Interviewer: A tyrosine sits in a loop beside the strands of our target, a galectin from Takifugu rubripes. How does the starting minibinder meet it?

Target: KIPYMGPIYGGLKDGMSVNIQGTAHEDMDSFMINLRSAESESSDIALHFNPRFTGWDKVVFNSFENDSWGSEEKIRSMPFTKGQPFKIVGQRTLEFNHLDGQDFYTFSHRIPLERVCAIHIAGQVSIQSIKVLGVRL

Starting binder: SFLTDEEIDEQVREIIEALQNGFTHLLIYYFLDVDNEEDVRRFRELRRRLRAAVEEQGIEANIEFYANGIEEQ

Designer: That is target Y9, and binder L27, Y29 and Y66 rest against it. The binder's first strand pairs backbones with target Q128, I130, V132 and G134, while its first helix reaches target Q21, K87 and K131. These structures and outcomes are all computed, with no affinity measurement behind them.

Interviewer: With that binder as the baseline, what does Q11E/L26Y do?

Designer: It is predicted to bind much more weakly. In the helix, E11 trades hydrogen bonds to target Q21 and K131 for a salt bridge with K131. On the strand, Y26 keeps leucine's partners, but neighboring L27 and Y29 lose contacts with target Y9, perhaps because the larger ring shifts the strand.

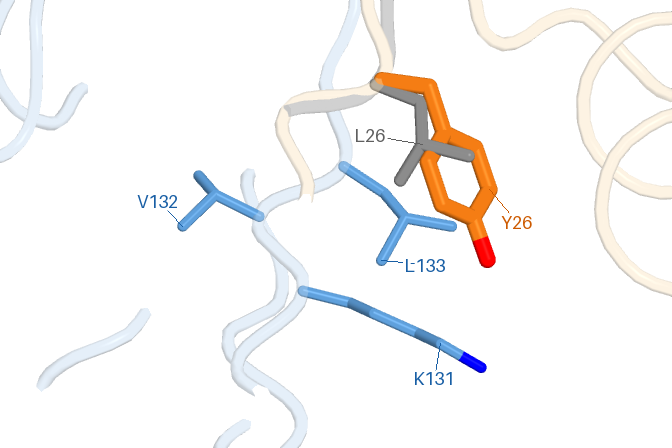
L26Y near target K131, V132 and L133, with the old side chain gray, the new one orange and target residues blue. Throughout, dashed lines are the polar contacts of just the one model drawn; a bond that most other predictions lack is treated as absent in the text.

Interviewer: And I15V/A18I, in the first helix?

Designer: This pair is expected to enhance affinity, and becomes the baseline. Alanine only grazes target L133, whereas I18 packs against it, plausibly burying more hydrophobic surface. The smaller V15 eases away from target K131, which gains a salt bridge with binder E14.

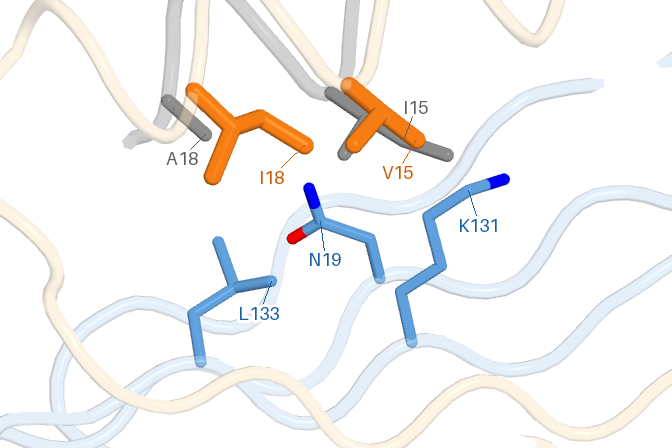
I15V/A18I with target N19, K131 and L133.

Interviewer: What about L3A/Y30F?

Designer: Predicted binding is far weaker. Shortening loop residue L3 removes its packing on target Q128, and binder E14 loses its hydrogen bond to target Q21. F30 still lies against target S129 without the hydroxyl. Either substitution could be responsible.

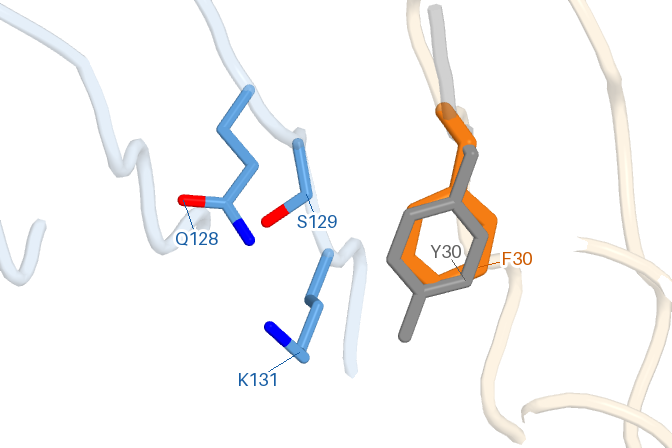
Y30F with target Q128, S129 and K131.

Interviewer: How does E14L/Y29R fare?

Designer: It is expected to reduce affinity sharply. Leucine cannot replace E14's salt bridges to target K87 and K131 or its hydrogen bond to Q21. R29 keeps the strand pairing but turns to target Y4, abandoning tyrosine's hydrogen bonds to the P7 and Y9 backbone. Binder Y66 and G69 also lose hold of Y9.

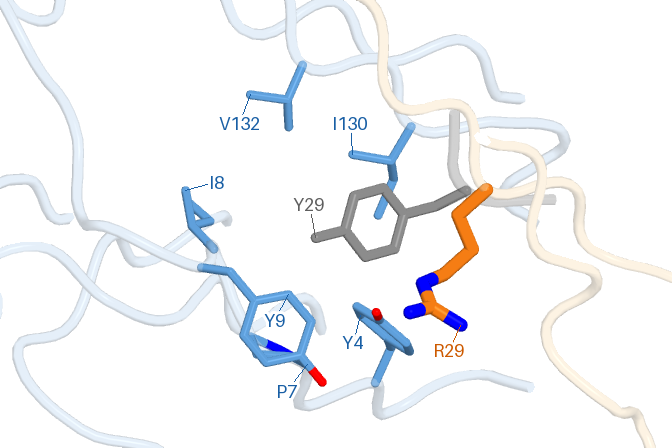
Y29R with target Y4, P7, Y9 and I130.

Interviewer: What happens with L27F/N68D?

Designer: The mutant is predicted to bind more weakly. F27 touches target Y9 and V132 as leucine does, but binder Y29 loses its contacts with Y9, so the ring may crowd that corner. Loop residue 68 merely goes from brushing target Y4 to brushing K1.

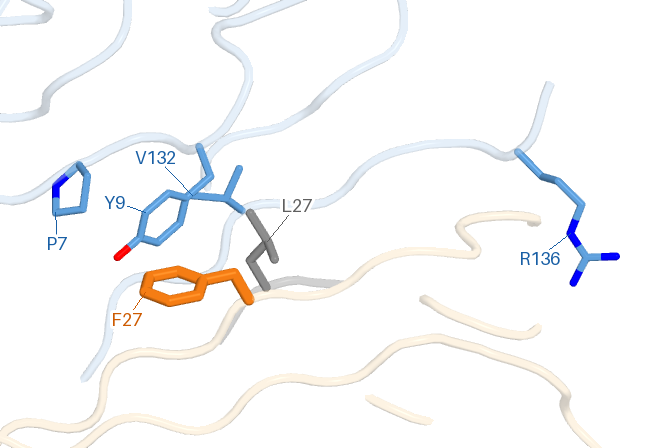
L27F with target P7, Y9 and V132.

Interviewer: And R42A/N68E?

Designer: Expected affinity drops. Position 42, in the second helix, has no lasting target contact either way, and E68 only skims target K1. Next door, binder G69 loses its backbone hydrogen bond to target Y9, which hints at a disturbed loop.

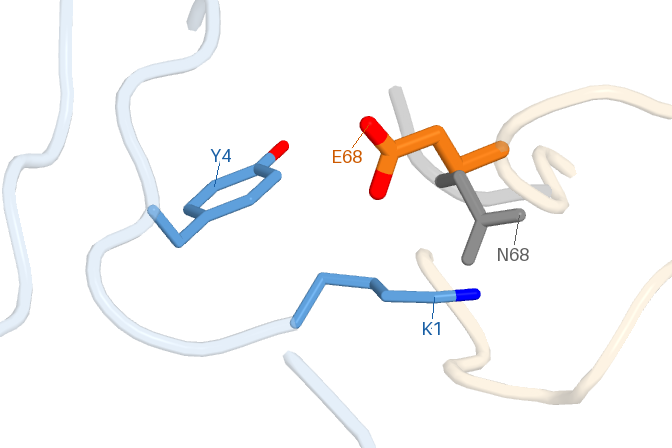
N68E with target K1 and Y4.

Interviewer: What comes of E14N/G22S?

Designer: Binding is predicted to weaken. Shorter and uncharged, N14 gives up glutamate's bonds to target Q21, K87 and K131. Loop position 22 hardly meets target V135 with either residue, so the lost charge pairing seems the likelier cause.

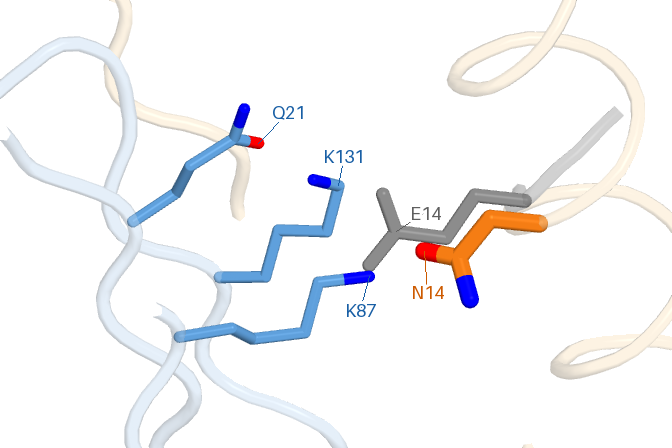
E14N with target Q21, K87 and K131.

Interviewer: How about F31V/G69A?

Designer: It is predicted to bind far more weakly. At the strand's end, F31 spreads across target Y4, I127, S129 and I130, while valine reaches only Y4 and I127. A69 loses glycine's hydrogen bond to target Y9, possibly because that loop needs glycine's flexibility.

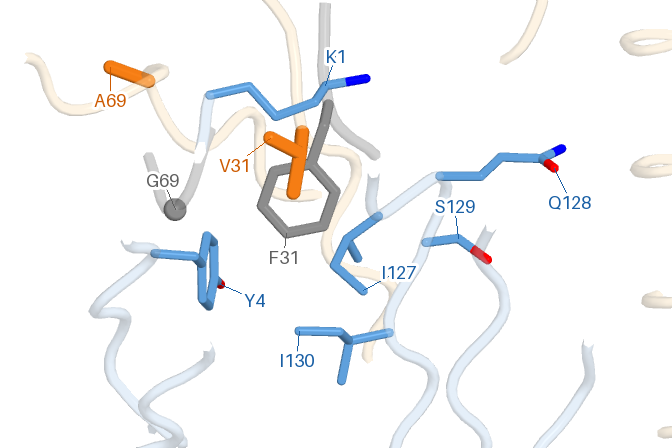
F31V/G69A with target Y4, I127, S129 and I130.

Interviewer: And F23D/G69E?

Designer: A large loss of affinity is expected. D23 still contacts target L133 and G134, but a carboxylate is a poor substitute for a ring beside leucine. E69 exchanges the hydrogen bond to target Y9 for a backbone bond with K1, and binder E14 loses its bridge to target K131.

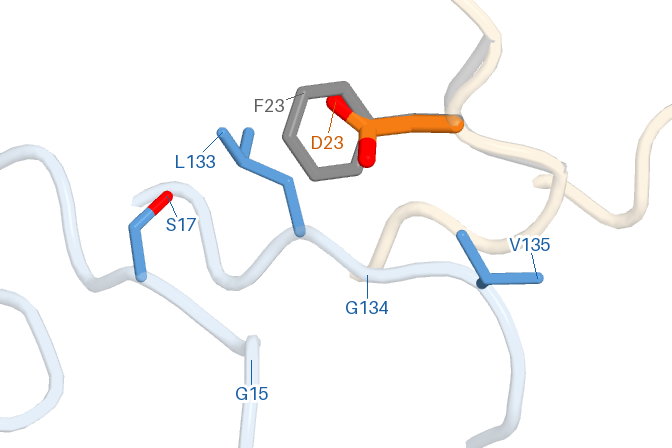
F23D with target S17, L133 and G134.

Interviewer: What does T24N/L26P do to the strand?

Designer: The mutant is predicted to bind much more weakly, and its placement is too uncertain to read contacts. In the baseline, T24 pairs with target G134 and L26 lies on L133. Proline lacks an amide hydrogen and fits strands poorly, so it may disrupt the pairing.

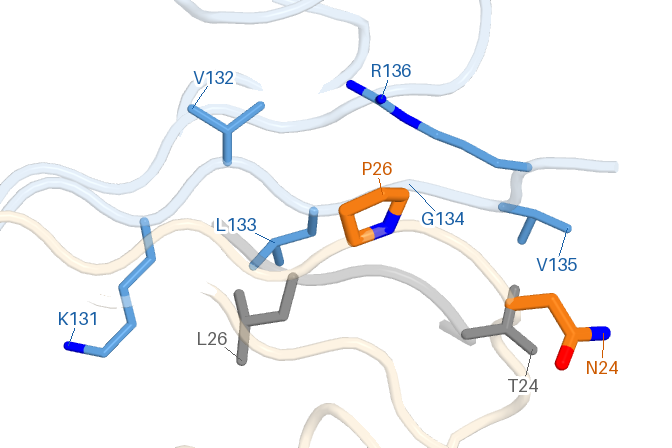
T24N/L26P laid onto the baseline's pose, with target L133, G134 and R136.

Interviewer: What about F23Y/T24D?

Designer: This one is predicted to bind more tightly, and takes over as the baseline. Y23 preserves the ring against target L133 and G134. D24 keeps the backbone pairing with G134, adds packing on target V135 and R136, and hydrogen-bonds to R136's backbone. An acid plausibly suits that arginine's neighborhood, though the tyrosine may contribute too.

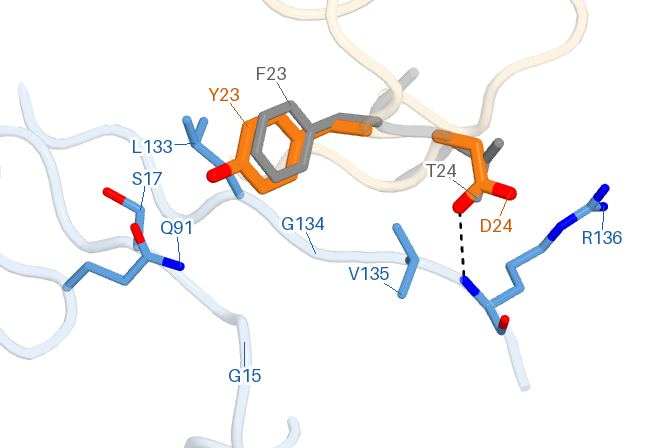
F23Y/T24D with target L133, G134, V135 and R136.

Interviewer: And Q11I/Y29F?

Designer: It is expected to reduce affinity greatly, and no reliable binding arrangement emerges. Isoleucine cannot make Q11's hydrogen bonds to target Q21 and K131, and phenylalanine lacks the hydroxyl that reaches the target's P7 and Y9 backbone. Losing both polar anchors could explain it.

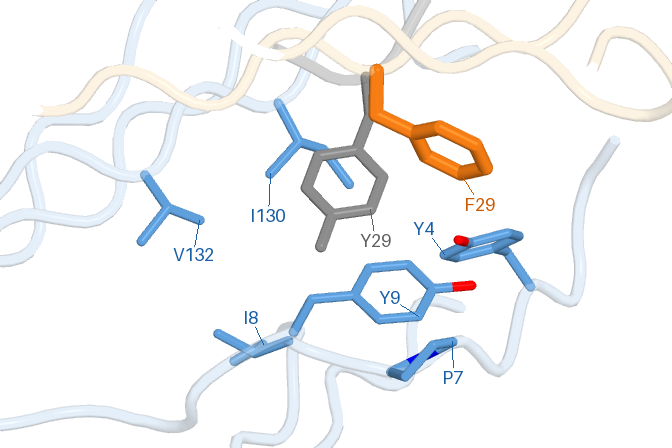
Y29F laid onto the baseline's pose, with target P7, Y9 and I130.

Interviewer: How does H25D/E64T turn out?

Designer: Tighter binding is predicted, so both substitutions join the baseline. D25 retains histidine's backbone pairing with target G134 and now nestles against V135 and R136. Binder D24 also forms a salt bridge with R136, suggesting that this end welcomes negative charge. Position 64, on the second strand, makes no steady target contact before or after.

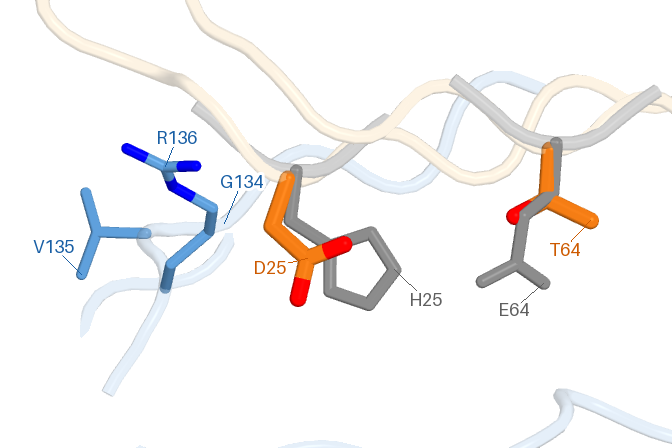
H25D/E64T with target G134, V135 and R136.

Interviewer: What of D24T/Y29D?

Designer: Expected affinity falls steeply. T24 keeps the hydrogen bonds to the target backbone but forfeits the R136 salt bridge. D29 holds only its backbone pairing with target I130, losing tyrosine's packing and its bonds to P7 and Y9. Since earlier baselines carry threonine at 24, I suspect position 29 matters more.

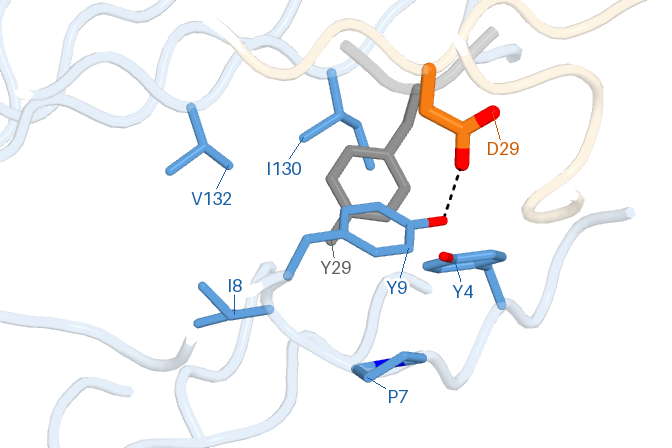
Y29D with target P7, Y9 and I130.

Interviewer: And L27Y/I28L, mid-strand?

Designer: Predicted binding is about the same, so the baseline stays. Y27 keeps its pairing and packing with target V132 but leaves Y9, and L28 takes isoleucine's place against K131. Binder Y29 loses its bond to target P7 without evident cost.

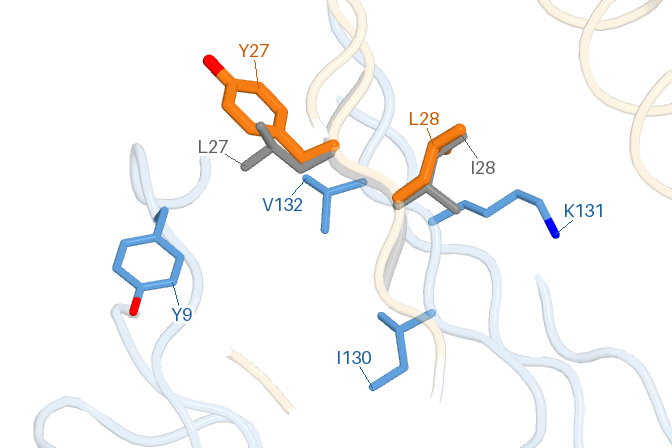
L27Y/I28L with target Y9, K131 and V132.

Interviewer: What about L27M/I28A?

Designer: Affinity is expected to be essentially unchanged, and the baseline stands. M27 likewise holds target V132 and leaves Y9. A28 scarcely reaches target K131, but binder L26 now packs there, perhaps compensating. Binder D24's salt bridge to target R136 disappears, so that bond alone seems dispensable.

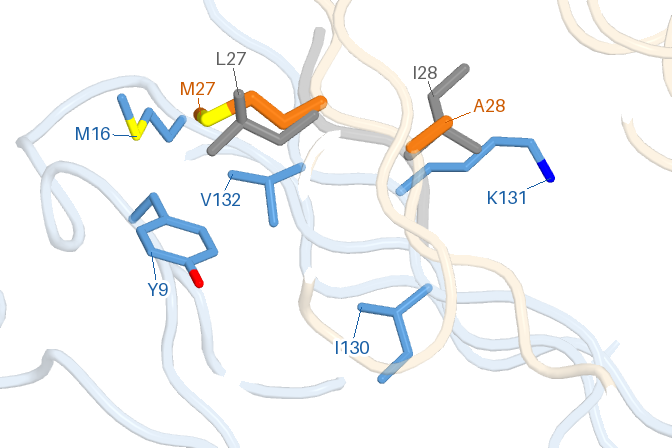
L27M/I28A with target Y9, K131 and V132.

Interviewer: How does Y23S/N62I do?

Designer: It is predicted to bind far more weakly. Serine leaves target L133 and G134 almost uncovered. On the second strand, I62 loses asparagine's contact with target R136, and binder D25 slips off V135 and R136. Together, the substitutions appear to loosen this whole end.

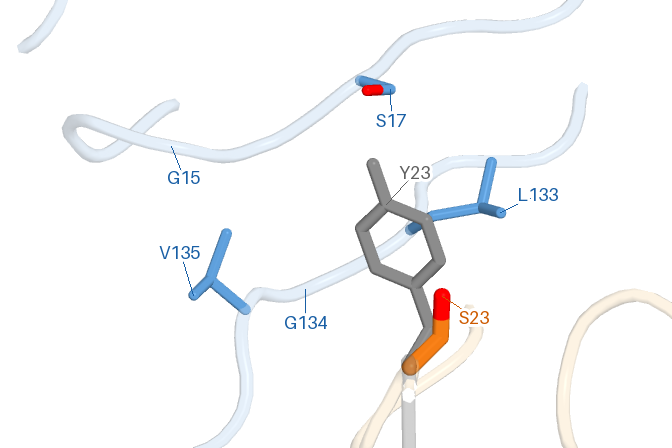
Y23S with target S17, L133 and G134.

Interviewer: And L3V/D24R?

Designer: The pair is expected to reduce affinity. Position 3 has no steady target contact in this baseline or the mutant. R24 loses aspartate's pairing with target G134 and all its contacts with R136, resting on L137 instead. Repulsion between the arginines is a reasonable inference.

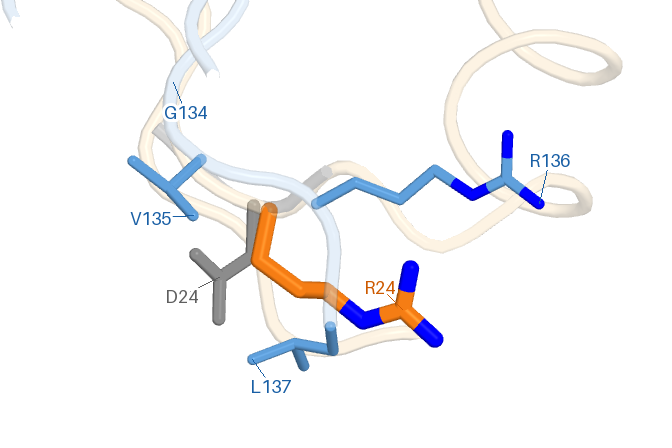
D24R with target G134, R136 and L137.

Interviewer: Which design comes out best overall?

Designer: The one carrying I15V/A18I, F23Y/T24D and H25D/E64T. It is predicted to bind much more tightly than the start, with a confidently modelled interface.

Final binder: SFLTDEEIDEQVREVIEILQNGYDDLLIYYFLDVDNEEDVRRFRELRRRLRAAVEEQGIEANITFYANGIEEQ

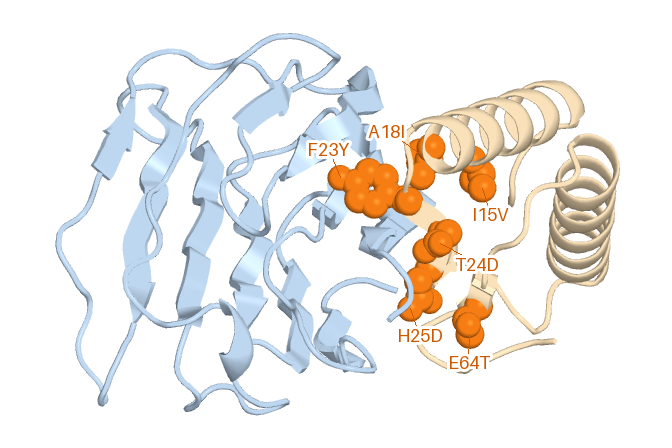
The final complex, with the target pale blue, the binder pale orange and side chains that differ from the start as orange spheres.

Interviewer: So what does this target want from a binder?

Designer: The substitutions come in pairs, so single-position preferences are inferences. The predictions favor an unbroken binder strand paired with target I130, V132 and G134. On it, they favor an aromatic ring at 23 and leucine at 26 against target L133, aspartates at 24 and 25 beside R136, tyrosine at 29 for the Y9 loop, and phenylalanine at 31 over Y4 and I127.

In the binder's helix, they favor Q11 and E14 facing target Q21 and the nearby lysines, with hydrophobic I18 on L133. Glycine at 69 preserves another link to target Y9. Binder positions 27 and 28 look more forgiving, although the mutant containing F27 is predicted to bind more weakly.

The predictions argue against proline in the strand, small polar residues at 23, arginine at 24, acids at 68, and giving up E14's charge or Y29's hydroxyl-bearing ring.